Q: The target is a KH domain-containing protein from Candidatus Bathyarchaeota archaeon.

Target sequence: MERVVNVVREVAYAIVGPNKVKVEHSEGNQTLLITLRAVDRKSAGLLIGKNGRIISAIRVIAQVVGQSVNRTMKVVVEVFTEGNRA

Starting antibody Fv, numbered sequentially along each chain: VH: EVKLEESGGGLVQAGGSMKLSCVASGFNFRDYLFNWVRQSPEKGLEWVAEIGDKMFGYATHYAESVKGRFSISRDDSRSTVYLQMNNLRAEDTGIYYCTRRSFYSPFRNTYWGQGTSVTVSS VL: DIVLTQSPASLAVSPGQRATISCRPSESIDDNPDSFMNWFQQKPGQPPKLLIYASDFLKSGVPARFTGSGSGTDFSLNIHPMEEDDIAMYFCQQLGIGGMTFGGGTKLEIK

Predicted starting complex, target first:
């Protein structure tokens, strides 16, 4: 699971810069939640991308890497900026 | 405080039309996608339609059972979602809920309105 | 389209005992990174209330006696210990890009 978080972190850093996002994670039973805490709406928007294409690609990569570690692992990636975005 | 409040329901004859509204407050309406979900004793909870935000070109999606008869829309300046329902059938009877969704956290629907009741008489 | 088969349709459980509700998608949702299983509680006259998201994450403020589990085509909601406040309808939901699907519901009662 450190591998999954590390991959997502490096991708997020490449997109917005390491000073523009904090990467956190939380573990459930067979699920890993990765939170990309963007410092502002512009950085969150870059992580999402037009029509959600960037965040969708990040989610695909995270899932593939997660299943290489644990075949039944589900990886969930969310973006956070001011307030709860649920 | 996040709030979603549906209105516009009531009694309508089969073949008729009705327009529902969902007024939102307590959050930046423009950043969210919205869905209508209906509920009846016969079918339980049933997804009806979704409308995207500006980032997604305000794309709309419909359940097969309502395609061609229902139209979802939004007015960002009024923080309101609409559902125009035409050629209504008895099976459209139910409580219609408005719920929001975000691509920031696309895996849950946390906030729902109280619902508005629609009864289609035959 | 994914169909969710929820069982049982009705369940009566004594206080303090365990209630288990099953939800089975018609195809595995693990292979789709944009497809998630959620659980809702609904009491009479109220909208659905989110309990569990992404299979096993407990929504803030929901009691720890609710647990979600499963993967692929076999998901469950577990309530232990059962309390009278838990009398309600329960629904699973598959949430994906461009839509969602619900299970048929389970009525949970006190035995």
């Amino acid at each position: 699971m450190e591998r999954v978080v590390n991959v997502v972190r490096e991708v997020a850093y490449a997109i917005v810069g390491p000073n523009k996002v904090k990467v956190e994670h939380s573990e459930g039973n067979q699920t890993l939640l990765i939170t990309l805490r963007a410092v502002d709406r512009k950085s969150a928007g870059l992580l999402i991308g037009k029509n959600g294409r960037i965040i969708s690609a990040i989610r695909v990569i995270a899932q593939v890497v997660g299943q290489s570690v644990n075949r039944t692992m589900k990886v969930v990636v969310e973006v956070f900026t001011e307030g709860n975005r649920a | 405080e996040v709030k979603l409040e549906e209105s516009g329901g009531g009694l309508v004859q089969a073949g008729g039309s009705m327009k529902l509204s969902c007024v939102a407050s307590g959050f930046n309406f423009r950043d969210y996608l919205f869905n209508w979900v209906r509920q009846s004793p016969e079918k339980g909870l049933e997804w009806v339609a979704e409308i995207g935000d500006k980032m997604f070109g305000y794309a709309t999606h419909y359940a097969e059972s309502v395609k061609g008869r229902f139209s979802i829309s939004r007015d960002d300046s009024r923080s309101t979602v609409y559902l125009q329902m035409n050629n209504l059938r008895a099976e459209d009877t139910g409580i219609y809920y408005c719920t929001r969704r975000s691509f920031y956290s696309p895996f849950r629907n946390t906030y729902w309105g109280q619902g508005t009741s629609v009864t289609v008489s035959s | 389209d994914i169909v969710l088969t929820q069982s049982p349709a009705s369940l009566a459980v004594s206080p303090g005992q365990r209630a288990t509700i099953s939800c089975r998608p018609s195809e595995s949702i693990d292979d789709n990174p944009d497809s998630f299983m959620n659980w809702f509680q609904q009491k009479p006259g109220q909208p659905p209330k989110l309990l569990i998201y992404a299979s096993d994450f407990l929504k803030s403020g929901v009691p720890a006696r609710f647990t979600g589990s499963g993967s692929g085509t076999d998901f469950s909601l577990n309530i232990h210990p059962m309390e009278e406040d838990d009398i309600a309808m329960y629904f699973c939901q598959q949430l994906g890009i461009g839509g969602m699907t619900f299970g048929g519901g389970t009525k949970l009662e006190i035995k």

A: Every structure and binding outcome discussed here is a computational prediction, not a measurement.

Q: The first trial is VH p.Arg100Tyr/VL p.Phe57Lys. VH Arg100 grazes target Ala86, while VL Phe57, in CDR-L2, lies against target Glu27, Gly28 and Thr31 through Leu33. Should this be considered a gain-of-binding variant?

A: No, it is predicted to lose binding, so the start remains our reference. No reliable pose emerges, leaving no contacts to explain the loss.

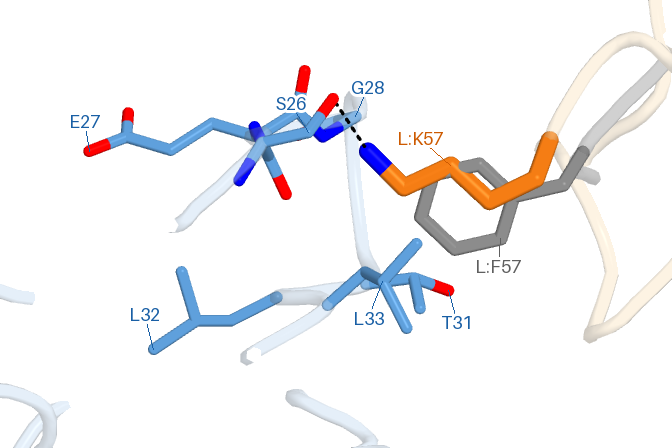
VL p.Phe57Lys, old side chain gray and new orange, with target Glu27, Thr31 and Leu33 in blue. Dashes in these pictures mark polar contacts in a single prediction; the text counts only contacts that most of the models share.

Q: VH Ser105, in CDR-H3, hydrogen-bonds to target Glu78 and touches Ala86. What happens to binding with VH p.Ser105Glu?

A: Predicted binding gets weaker. The new carboxylate sits near target Glu78, and the like charges probably repel.

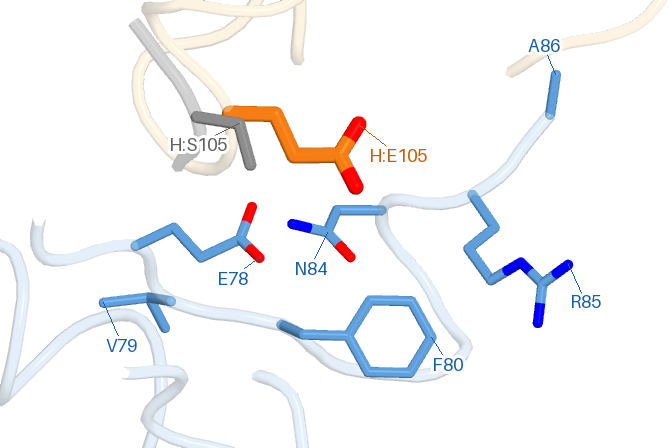
VH p.Ser105Glu with target Glu78 and Ala86.

Q: VH Tyr104 contacts target Ala44, Ile48 and Val79, pairing backbones with the valine. Does VH p.Arg100Tyr/p.Tyr104Asn bring stronger binding than the reference?

A: No, predicted binding roughly matches the reference, which stays. VH Asn104 keeps target Ile48 and the backbone pairing, and adds hydrogen bonds that may offset the lost ring. This casts suspicion on VL p.Phe57Lys in the first trial, without isolating it.

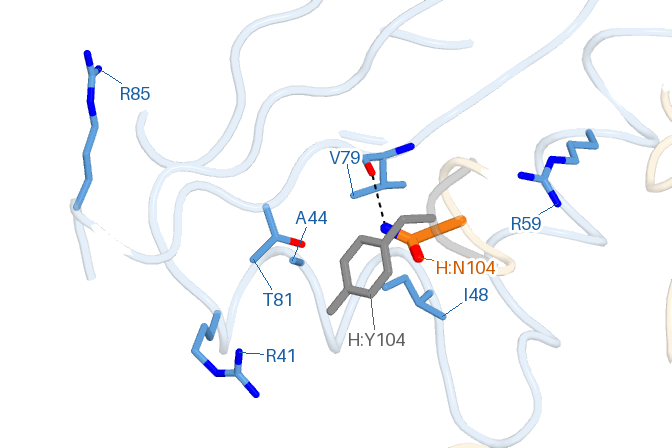
VH p.Tyr104Asn with target Ala44, Ile48 and Val79.

Q: Good or bad for binding: VH p.Ser105Gly, removing the hydroxyl that bonds to target Glu78?

A: Good, by prediction, and it becomes the reference. The glycine only brushes target Glu78 and Val79, but VL Pro33 now meets target Arg59, and VL Asp34 bonds to target Ser56. Glycine's flexibility may let the interface resettle.

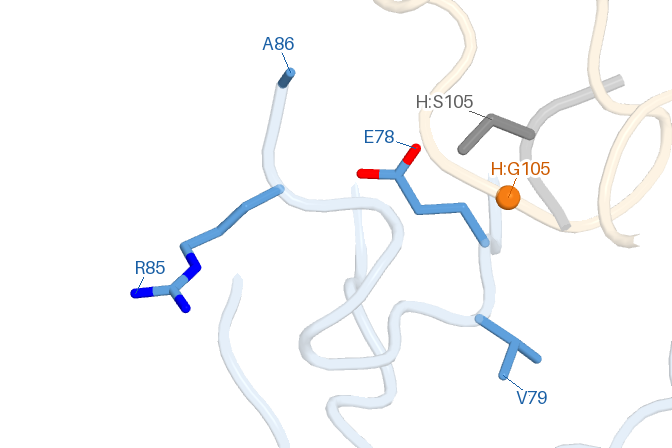
VH p.Ser105Gly with target Glu78 and Val79.

Q: VH Phe56, in CDR-H2, rests on target Asn51 and Gly52. Is VH p.Phe56Tyr a gain-of-binding variant?

A: No, it loses binding in the model. Tyrosine keeps target Asn51 but leaves Gly52, suggesting the added hydroxyl fits poorly against this loop.

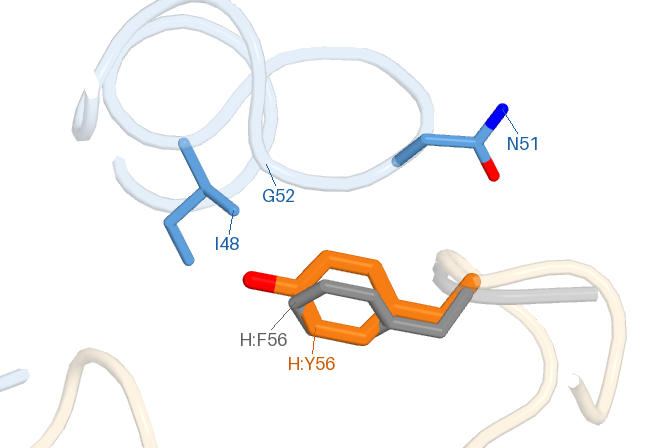
VH p.Phe56Tyr with target Asn51 and Gly52.

Q: VH Phe107 contacts target Val76 and Glu78. VL Asp56 touches target Gly28 and hydrogen-bonds to Asn29, Gln30 and Thr31. What happens if we go with VH p.Phe107Asn/VL p.Asp56Glu?

A: Predicted binding improves, and both mutations join the reference. VH Asn107 makes no lasting contact, whereas VL Glu56 lies along target Gly28 through Thr31 and adds a bond to the Thr31 backbone. Its longer reach may suit that loop, though neither mutation can be credited alone.

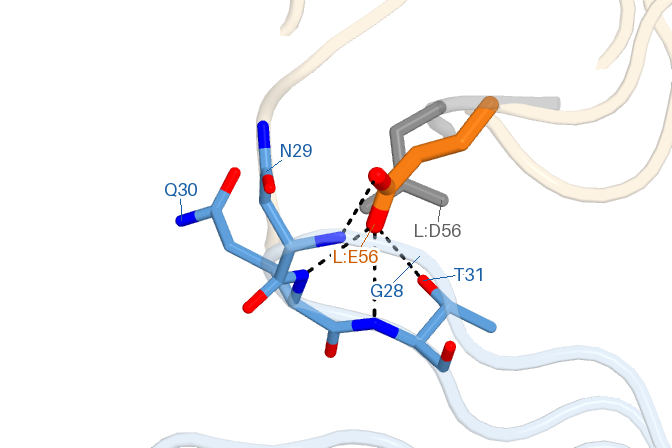
VL p.Asp56Glu with target Gly28 through Thr31.

Q: VH Met55 touches target Gly45, Ile48 and Gly49 and pairs backbones with Asn51. VL Tyr53, in the framework, grazes target Leu33. Does VH p.Met55Leu/VL p.Tyr53Lys strengthen binding?

A: No, computed binding weakens. The leucine loses target Gly45. VL Lys53 forms a salt bridge with target Glu78 while VH Arg108 loses its own, so lysine may displace a better partner.

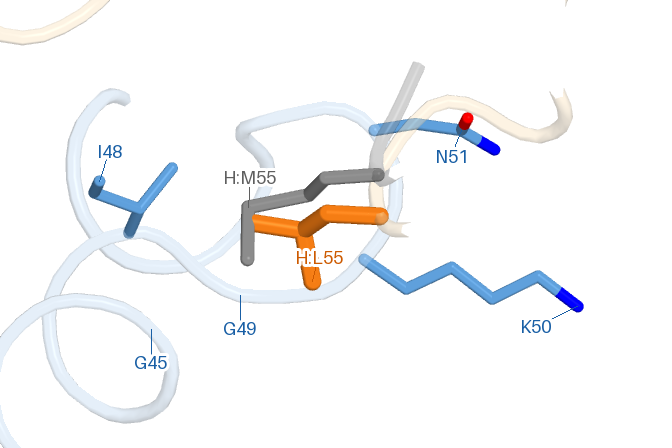
VH p.Met55Leu with target Gly45, Ile48 and Gly49.

Q: Good or bad for binding: VH p.Met55Leu alone, replacing that same methionine?

A: Neither, by prediction, so the reference stands. Leucine keeps target Ile48 and the Asn51 backbone bond, which apparently suffice. That implicates VL p.Tyr53Lys in the previous loss.

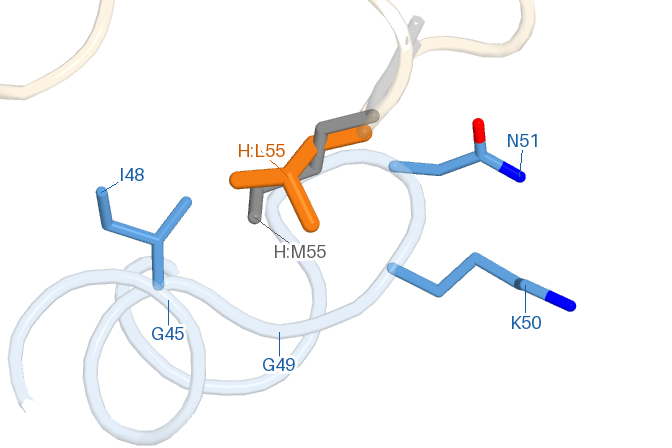
VH p.Met55Leu with target Ile48 and Asn51.

Q: VL Asp34, in CDR-L1, bonds to target Ser56 and forms a salt bridge with Arg59, while VH Phe56 covers target Asn51 and Gly52. Should VH p.Phe56Leu/VL p.Asp34Ser count as a gain-of-binding variant?

A: No, it is expected to lose binding. Leucine misses target Gly52, and serine offers target Arg59 only a hydrogen bond. Either reduced packing or the lost charge pair could be responsible.

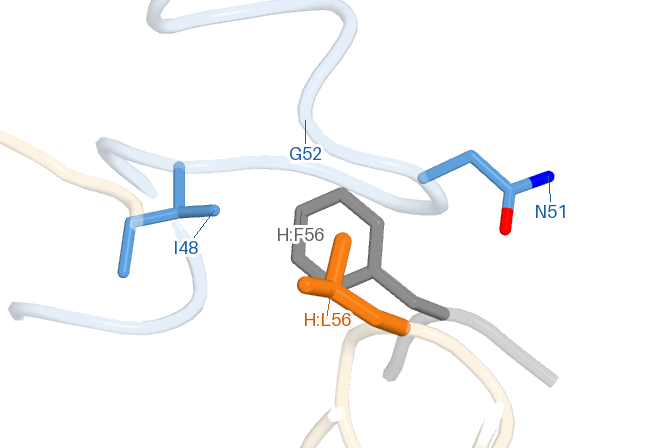
VH p.Phe56Leu with target Asn51 and Gly52.

Q: VH Asp31, in CDR-H1, pairs with target Arg41. VH Arg108 pairs with target Glu78 and touches Phe80. What happens with VH p.Asp31Tyr/p.Arg108Phe?

A: Modelled binding gets weaker. The rings rest on target Arg41 and Phe80 respectively, but packing seemingly cannot replace the salt bridges.

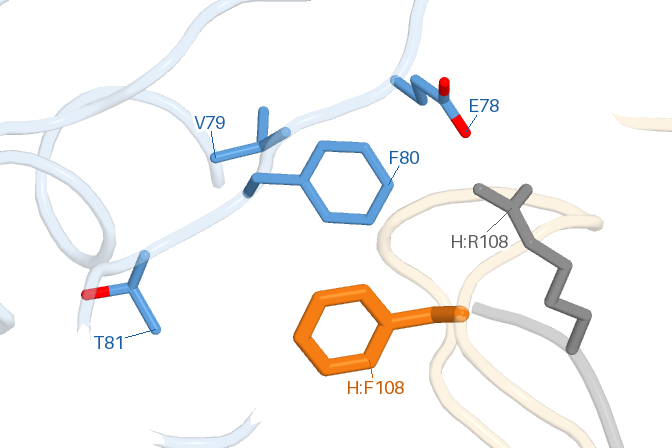
VH p.Arg108Phe with target Glu78 and Phe80.

Q: VH Tyr104 now contacts target Arg41, Ala44 and Ile48 and pairs backbones with Thr81. Does VH p.Tyr104Lys/p.Arg108Asp, which also replaces target Glu78's partner, bring stronger binding?

A: No, predicted binding weakens greatly. VH Lys104 shifts to target Val79, abandoning the helix, and VH Asp108 holds no stable contact. Lost packing and charge reversal near target Glu78 may both contribute.

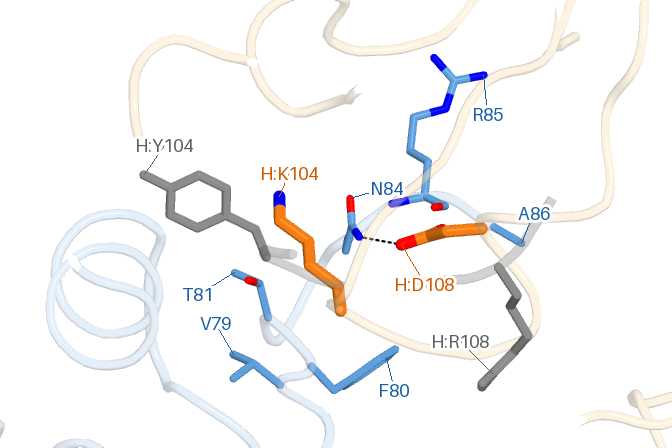
VH p.Tyr104Lys/p.Arg108Asp with target Val79, Phe80 and Thr81, the old binder overlaid on the new pose.

Q: VL Asp30 leans on target Lys74. Good or bad for binding: VL p.Asp30Asn?

A: Good, in the prediction, and it joins the reference. Asparagine keeps that contact and hydrogen-bonds to the backbone of target Thr72 and Met73. Its amide can donate to carbonyls, as aspartate cannot, which likely explains the gain.

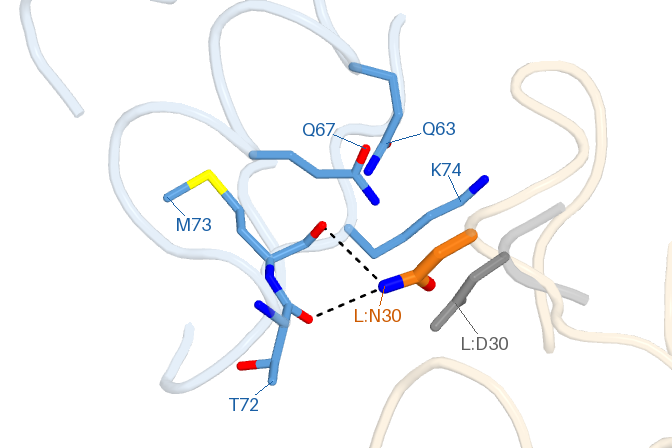
VL p.Asp30Asn with target Thr72, Met73 and Lys74.

Q: VH Arg108 still pairs with target Glu78. Is VH p.Arg108Trp a gain-of-binding variant?

A: No, it is predicted to lose binding. Tryptophan contacts target Phe80 and Arg85 and bonds to the Val79 backbone. However, the salt bridge goes, and VH Tyr104 loses contacts with target Arg41, Ala44 and Thr81, which probably outweighs those gains.

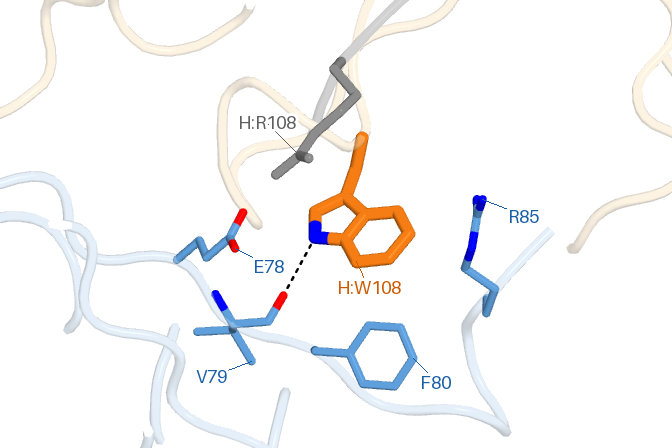
VH p.Arg108Trp with target Glu78, Phe80 and Arg85.

Q: VL Ser55, in CDR-L2, just brushes target Thr31. What happens with VL p.Ser55Asn?

A: Predicted binding gets much weaker. Asparagine merely grazes target Thr31 and Lys74. Several VH contacts shift, including VH Phe56 leaving target Ile48, but the local contacts do not explain so large a loss.

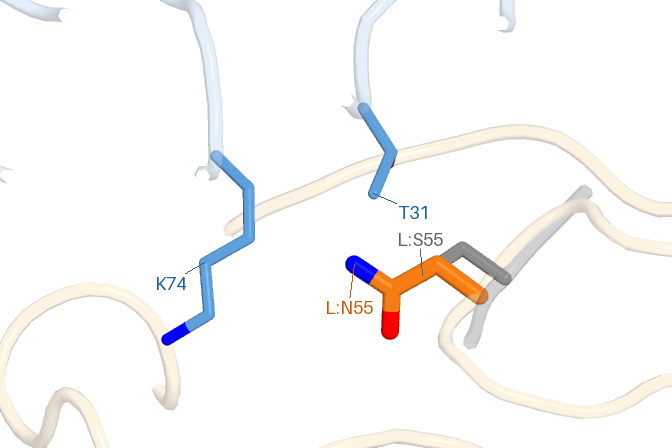
VL p.Ser55Asn with target Thr31 and Lys74.

Q: VL Asp34 holds target Ser56 and Arg59. Does VL p.Asp34Trp bring stronger binding than the reference?

A: No, computed binding weakens sharply. Tryptophan lies against target Ile55, Ser56 and Arg59 and still bonds to that serine, but forfeits the salt bridge. VH packing on target Arg41 also loosens. Lost charge and added bulk are plausible causes.

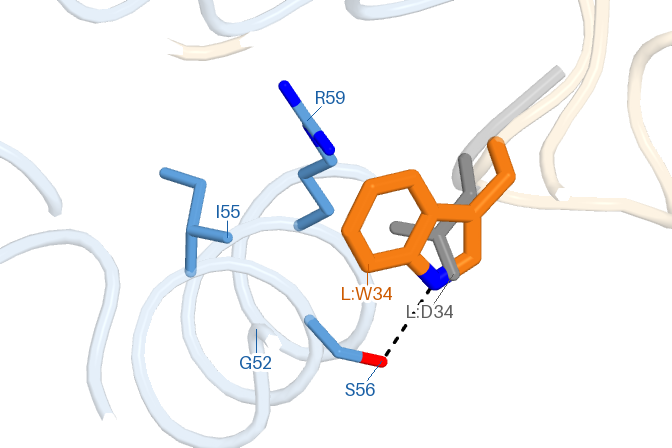
VL p.Asp34Trp with target Ile55, Ser56 and Arg59.

Q: Which design is best overall?

A: The one carrying VH p.Ser105Gly/p.Phe107Asn and VL p.Asp30Asn/p.Asp56Glu. It is predicted to bind far better than the start, with a confidently modelled interface.

Final sequence: VH: EVKLEESGGGLVQAGGSMKLSCVASGFNFRDYLFNWVRQSPEKGLEWVAEIGDKMFGYATHYAESVKGRFSISRDDSRSTVYLQMNNLRAEDTGIYYCTRRSFYGPNRNTYWGQGTSVTVSS VL: DIVLTQSPASLAVSPGQRATISCRPSESINDNPDSFMNWFQQKPGQPPKLLIYASEFLKSGVPARFTGSGSGTDFSLNIHPMEEDDIAMYFCQQLGIGGMTFGGGTKLEIK

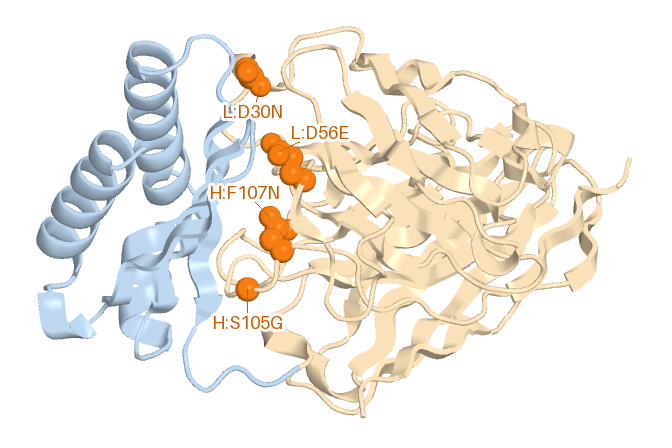
The final complex, target pale blue and binder pale orange, with mutated side chains as orange spheres.

Q: What does this target want from a binder?

A: The predictions favor complementary charges: VH Arg108 against target Glu78, VL Asp34 against target Arg59 and, less directly supported, VH Asp31 against target Arg41. They favor glycine at VH 105 and side chains that hydrogen-bond to target loop backbone, namely VL Asn30 and VL Glu56, the latter assessed only alongside VH Asn107.

Packing comes from VH Phe56 on target Asn51 and Gly52, VL Phe57 around target Leu33, and VH Tyr104 on the helix bearing target Ile48. Leucine appears tolerated at VH 55, and possibly asparagine at VH 104.

The predictions disfavor trading salt bridges for aromatic bulk, placing an acid or a competing lysine near target Glu78, adding a hydroxyl to VH Phe56, and enlarging VL Ser55 to asparagine.